The target was the acyl carrier protein of Thermoflexibacter ruber.

Target sequence: MEQILKEFQKVLTQNFFVKPDAVGYTKSFYEDLKLSESEFVAMIAHTENAFHIQIADNEIPKIRRVRDIVKYINQSQMQ

Starting minibinder sequence: RTNSLRDTSRFSPRQKALAAELAEEYLVVAAEAFRYLDAGARLGDSEEKLRLYREGRRIIREGIAVYNRRLREIARQ

A model of the two together, with the target as the first chain:
Amino acid sequence: MEQILKEFQKVLTQNFFVKPDAVGYTKSFYEDLKLSESEFVAMIAHTENAFHIQIADNEIPKIRRVRDIVKYINQSQMQ
Amino acid sequence: RTNSLRDTSRFSPRQKALAAELAEEYLVVAAEAFRYLDAGARLGDSEEKLRLYREGRRIIREGIAVYNRRLREIARQ
């Protein structure tokens, strides 16, 4: 979880205008990180590449906060 | 002391110039993807919106793969 969060923070800071210290576990993509809908969808694609996962279309609306995508990544990679 | 494998701060001046050109090429790909994503964002829930989002996501995924492969090639110089 902590390792996944650190790697996800790099995806955001390297590819979007997001400061490293602003990416907290409880932050919302739209309200706190101020991503547009287009930027959010692009972030999903970057995340898929970074973690070698696929996020189904019906799972994307359920991802609202940083913790949601970290949980999805963890479940998708399995121990 | 360990450095990030993809950290470009230690590239030579030539490597940095190549990486900058590569980044500009990726920005063109990203702009194409955002045309699809922005069009989808203007629509309500529909199959058209999903198709536009899938196309934009595909363009980004393929562009990042090319970018990462070429950046690794630059790092070997």
């Amino acid at each position: 979880m902590e390792q996944i969060l650190k790697e996800f923070q790099k995806v955001l800071t390297q590819n979007f205008f997001v400061k490293p210290d602003a990416v907290g576990y409880t932050k919302s993509f739209y309200e706190d990180l101020k991503l547009s809908e287009s930027e959010f969808v692009a972030m999903i694609a970057h995340t898929e590449n970074a973690f070698h996962i696929q996020i189904a279309d019906n799972e994307i609306p359920k991802i609202r906060r940083v913790r949601d995508i970290v949980k999805y990544i963890n479940q998708s990679q399995m121990q | 002391r360990t450095n990030s494998l993809r950290d470009t701060s230690r590239f030579s001046p030539r490597q940095k110039a190549l990486a900058a050109e590569l980044a500009e090429e990726y920005l063109v790909v990203a702009a194409e993807a955002f045309r699809y994503l922005d069009a989808g964002a203007r629509l309500g829930d529909s199959e058209e919106k999903l198709r536009l989002y899938r196309e934009g996501r595909r363009i980004i995924r393929e562009g990042i793969a090319v970018y990462n492969r070429r950046l690794r090639e630059i790092a070997r110089q």

All structures and binding outcomes here were computed, not measured in experiments.

The first variant of the binder, Asn3Gln+Arg57Lys, was predicted to be helpful and became the working design. In the binder's N-terminal loop, Asn3 had made no lasting contact, whereas Gln3 grazed target Gln14 and Asn15. On helix 2, Lys57 kept arginine's packing against target Val41 and Ala45 and its salt bridge to target Asp57, but lost the bridge to Glu48 and a hydrogen bond to the Ile55 backbone. These contacts did not explain the gain, and neither substitution could be credited alone.

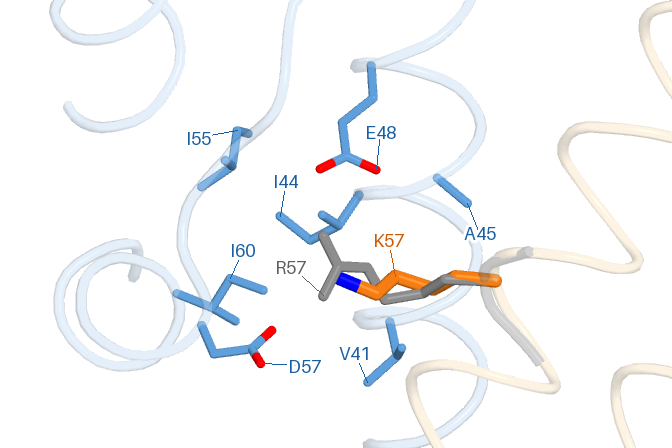
Arg57Lys near target Val41, Ala45, Glu48 and Asp57, with the old side chain gray, the new one orange and target residues blue. Only one of the repeated predictions is pictured each time, with dashes for its possible hydrogen bonds; the text counts only contacts that most of the models share.

Arg1Leu+Leu37Phe was predicted to be harmless but no improvement, and was not kept. Binder position 1 moved from target Phe17 to Asn15. On helix 1, Phe37 reproduced leucine's backbone hydrogen bond to target Ser38 and its packing against Ser38, Val41 and Ala42, suggesting that the larger ring found nothing extra to grip.

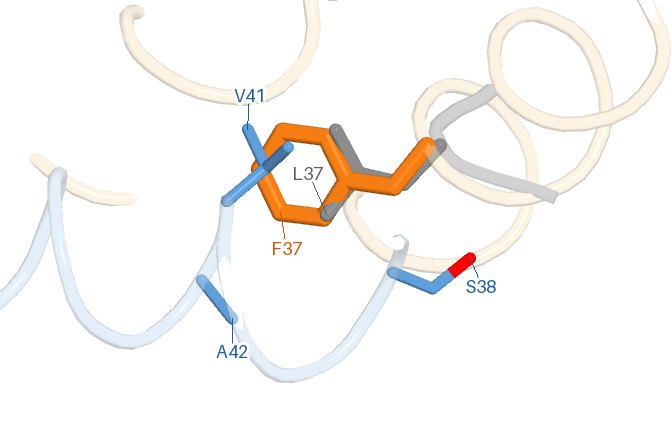
Leu37Phe beside target Ser38, Val41 and Ala42.

Leu5Phe came out neutral in the prediction, so the working design stood. In the binder's loop, leucine had rested against target Gln14, which phenylalanine only brushed. Hydrophobic packing on this polar residue apparently contributed little.

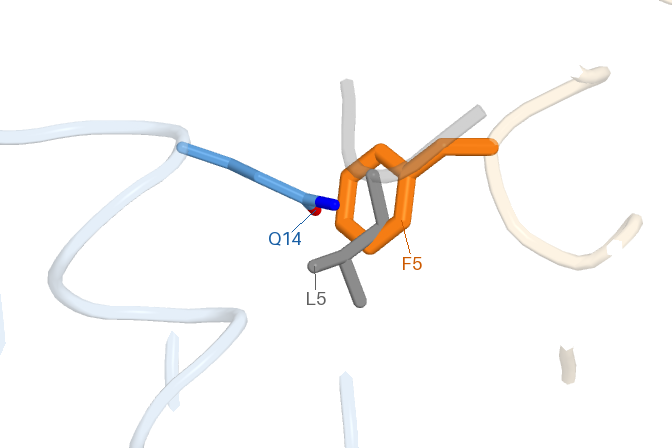
Leu5Phe near target Gln14, with the old binder laid onto the new pose.

Arg54His was also predicted to be harmless, with no gain to carry forward. On binder helix 2, a salt bridge to target Asp57 became a hydrogen bond, while binder Lys57 switched its bridge from target Asp57 to Glu48. A polar partner for the carboxylate seemed sufficient at position 54.

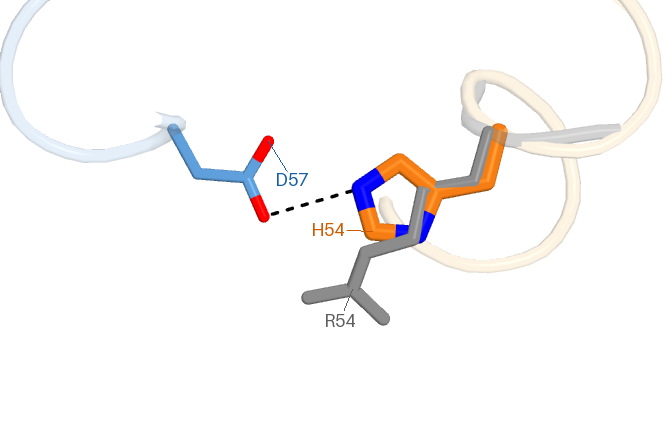
Arg54His beside target Asp57.

Asp38Glu was predicted to be harmful and was dropped. Asp38, on binder helix 1, had hydrogen-bonded to target Ser38 through both backbone and side chain, but glutamate made only glancing contact. Since the charge was unchanged, the extra methylene probably spoiled a short-range fit.

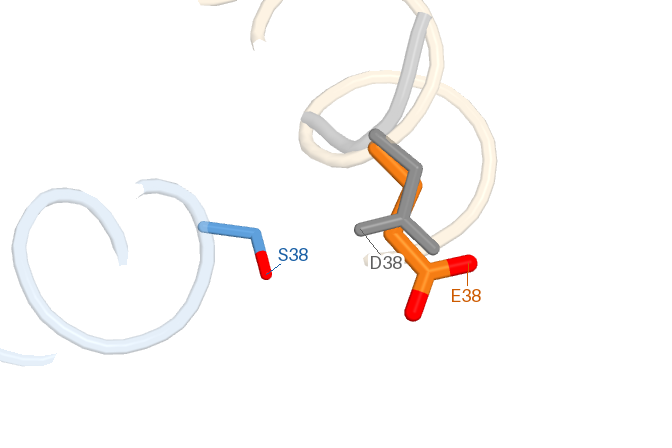
Asp38Glu beside target Ser38.

The prediction for Gln3Tyr+Ile60Ala was strongly harmful, and both substitutions were discarded. Binder Tyr3 left target Gln14 and Asn15 to pack against and hydrogen-bond with His46, which lost its bond to binder Tyr26. On helix 2, binder Ile60 had covered target Ala42, Ala45 and His46, while alanine scarcely reached Ala45. Lost hydrophobic cover, competition for His46, or both could have been responsible.

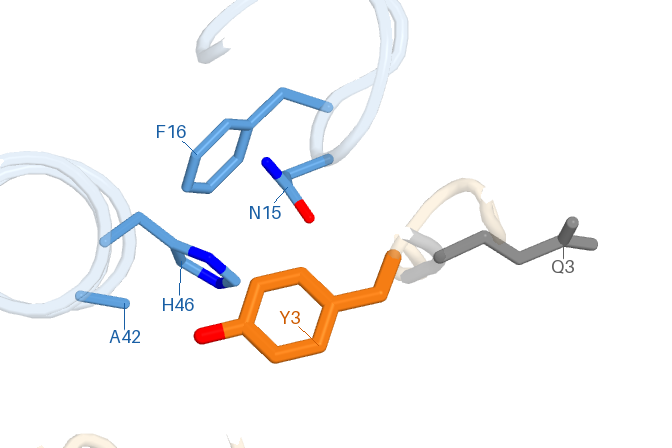
Gln3Tyr with target Asn15, Phe16, Ala42 and His46, the old binder superposed on the new pose.

Tyr26Leu+Arg61Tyr was likewise predicted to be very harmful and was rejected. Tyr26, on binder helix 1, had hydrogen-bonded to target His46, which a leucine side chain cannot do, and Arg61 on helix 2 had lightly touched target Asn49. The variant could not be placed reliably on the target, leaving its contacts and each substitution's share of the harm unknown.

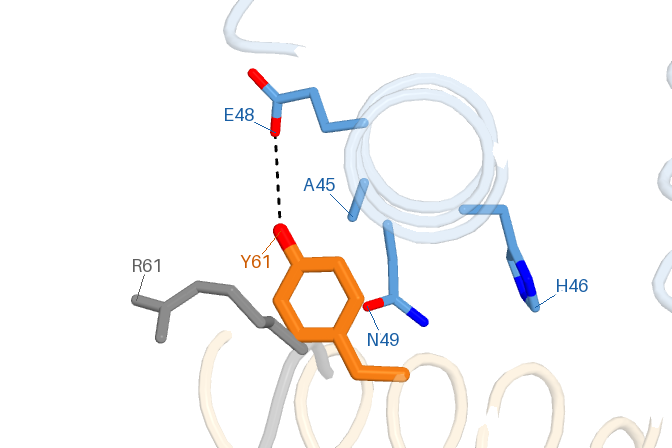
Arg61Tyr with target Ala45, His46, Glu48 and Asn49.

Asn68Asp made no appreciable difference to predicted binding and was not adopted. The asparagine on binder helix 2 had only skimmed target Asn49, and aspartate held no persistent contact, as might be expected at the rim of an interface.

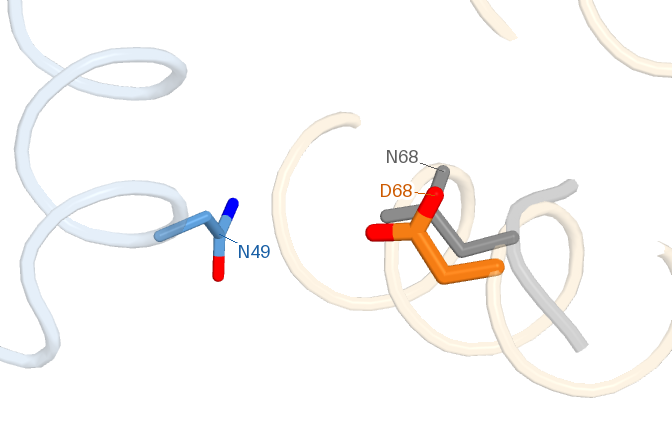
Asn68Asp near target Asn49.

Leu5Lys was predicted to be very helpful and entered the working design. Binder Lys5 still packed against target Gln14 and added a backbone-to-backbone hydrogen bond with it. Binder Gln3 also gained hydrogen bonds to the backbones of target Thr13 and Asn15, along with packing against Phe17. Lysine formed no salt bridge to the target, so the benefit plausibly came from the loop settling along the target's main chain, an arrangement that a flexible, water-compatible side chain may have allowed more readily than leucine or phenylalanine.

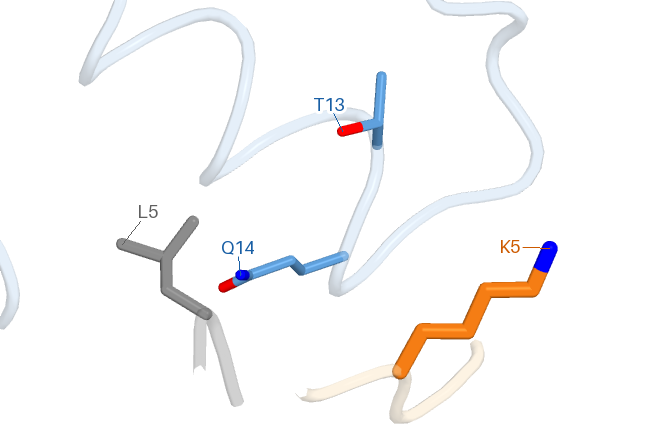
Leu5Lys near target Thr13 and Gln14, with the old binder overlaid on the new pose.

Ile60Leu, predicted to be harmless but no better, was left out. Binder Leu60 still covered target Ala42 and Ala45, although both it and binder Tyr26 lost their packing against target His46. Either bulky aliphatic side chain seemed able to fill the space over the small alanines.

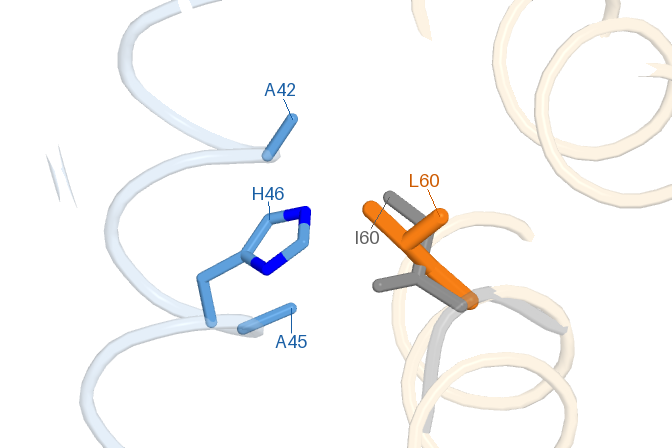
Ile60Leu against target Ala42, Ala45 and His46.

Gln3Leu was predicted to be very harmful, so glutamine stayed. Binder Gln3 had hydrogen-bonded to the backbones of target Thr13, Asn15 and Phe16 while lying against Asn15, Phe16 and Phe17. Leucine retained only the packing on Asn15, and binder Thr2 lost its own bond to that residue's backbone. Leucine is similar in size but has no amide, which suggested that glutamine's polar tip anchored the loop.

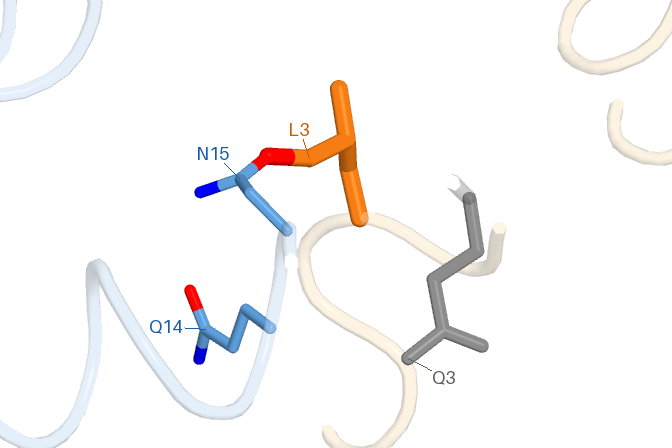
Gln3Leu near target Gln14 and Asn15, with the old binder laid onto the new pose.

Phe34Gln was also strongly harmful in the prediction and was set aside. The ring on binder helix 1 had lain across target Ser38, Glu39 and Ala42, whereas glutamine offered just a hydrogen bond to Ser38. Binder Leu37 and Asp38 both lost their backbone bonds to that serine, so the ring's packing may have held this stretch of helix in position.

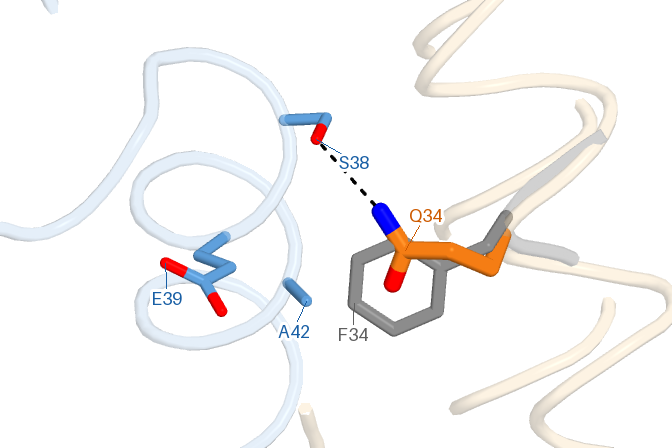
Phe34Gln beside target Ser38, Glu39 and Ala42.

Ser4Val was predicted to be helpful and joined the working design. Serine in the binder's loop had grazed target Gln14, and valine touched Gln14 and Asn15 just as lightly. Nearby, however, binder Arg6 gained packing against target Gln14 and a hydrogen bond to its backbone, although binder Tyr26 stopped packing against target His46. Beta-branched valine may have acted indirectly, restricting the loop to a shape that presented its neighbors well.

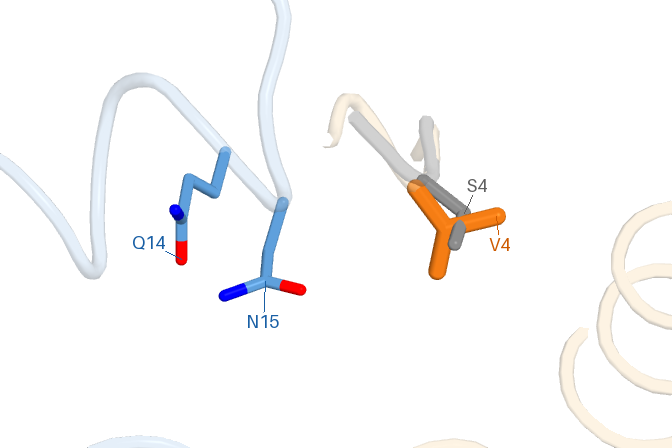
Ser4Val near target Gln14 and Asn15.

Phe34Ile was predicted to be harmful and was not retained. In place of the ring's packing across target Ser38, Glu39 and Ala42, binder Ile34 only just reached Ala42. The loop shifted too: binder Arg1 and Thr2 found new contacts, but Thr2 and Arg6 lost hydrogen bonds to the target's Gln14–Asn15 segment. Hydrophobicity alone apparently could not replace a broad, flat ring.

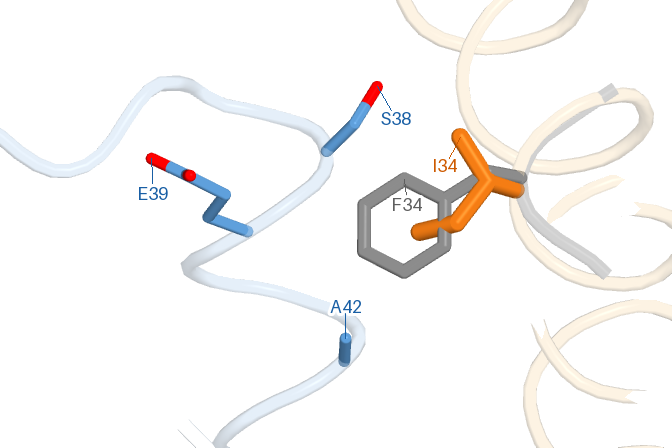
Phe34Ile beside target Ser38, Glu39 and Ala42.

With Tyr53Met the predicted effect was neutral, and the working design kept tyrosine. Methionine on binder helix 2 still leaned on target Glu37 but gave up the hydrogen bond to it and the packing against Val41. Binder Lys57 left target Asp57 and, along with binder Arg61, bridged to target Glu48. Either tyrosine's extra contacts mattered little or the new bridges compensated.

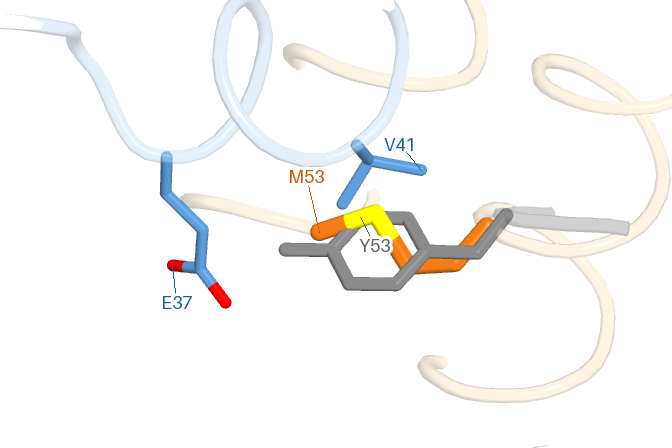
Tyr53Met beside target Glu37 and Val41.

Arg54His+Lys57Tyr was predicted to be very harmful and was discarded. Both binder positions had formed salt bridges to target Asp57. Afterward His54 offered a hydrogen bond, while Tyr57 packed against target Val41, Asp57 and Ile60 and no longer against Ala45. Binder Leu50 also lost contact with target Asp57. Because Arg54His alone had been harmless in an earlier working design, suspicion fell on the tyrosine, or on removing both positive charges at once.

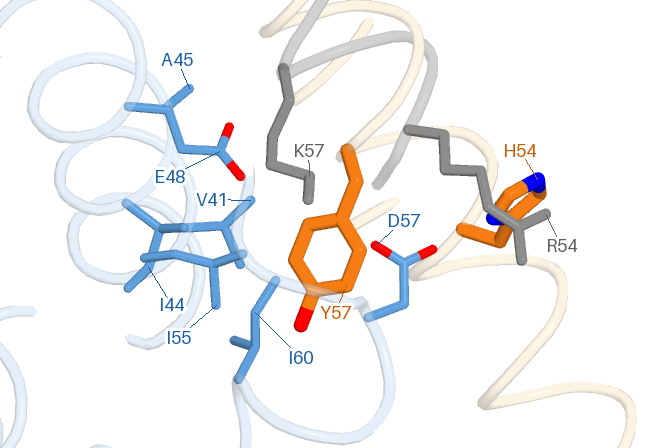
Arg54His+Lys57Tyr with target Val41, Ala45, Glu48, Asp57 and Ile60.

Arg54Gln was predicted to be harmless, without a benefit, and was not taken up. Like histidine, glutamine replaced the salt bridge to target Asp57 with a hydrogen bond. The charge at binder position 54 again looked dispensable while binder Lys57 remained.

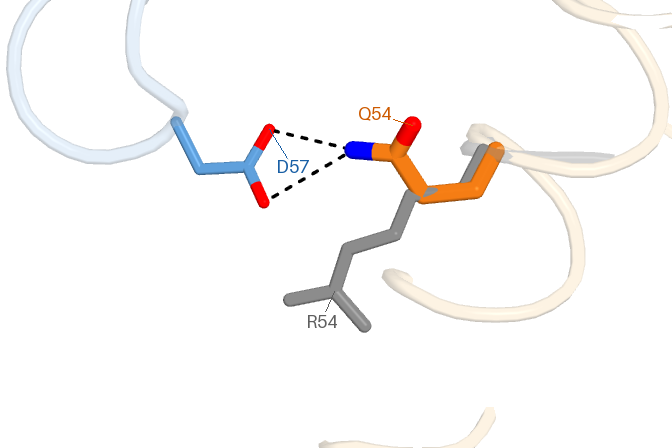
Arg54Gln beside target Asp57.

The best design overall carried Asn3Gln+Ser4Val+Leu5Lys+Arg57Lys. It was predicted to bind far better than the starting minibinder, with a confidently modelled interface.

Final sequence: RTQVKRDTSRFSPRQKALAAELAEEYLVVAAEAFRYLDAGARLGDSEEKLRLYREGKRIIREGIAVYNRRLREIARQ

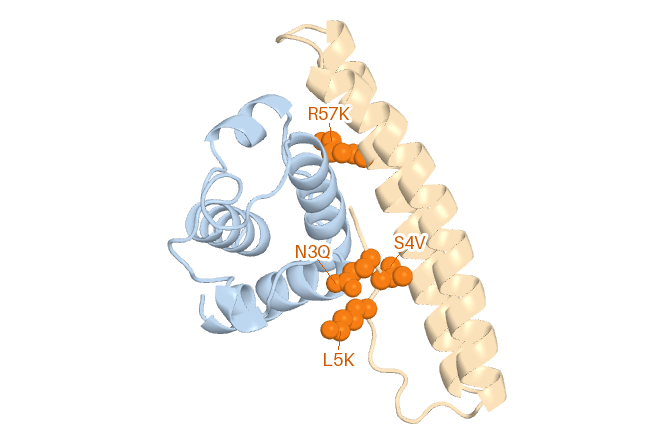
The whole final complex, with the target pale blue, the binder pale orange and side chains that differ from the start as orange spheres.

The predictions favored a binder whose N-terminal loop hydrogen-bonded along the target backbone from Thr13 to Phe16. That meant glutamine at binder position 3, valine at 4 and lysine at 5, supported by bonds from Thr2 and Arg6. On helix 1, they favored an aromatic ring at 34 over target Ser38, Glu39 and Ala42, and a short aspartate at 38 against target Ser38, with binder Tyr26 retained as the partner of target His46. On helix 2, they favored a positive side chain at 57 near target Asp57 and Glu48, and a bulky aliphatic one at 60 over target Ala42 and Ala45, although the evidence against alternatives at 26, 57 and 60 came only from paired substitutions.

Binder positions 37, 53, 54 and 68 tolerated the replacements tried. The changes to avoid were removing the amide at 3, replacing the ring at 34, lengthening the acid at 38 and, less certainly, shrinking 60 or stripping the positive charge from 54 and 57 together.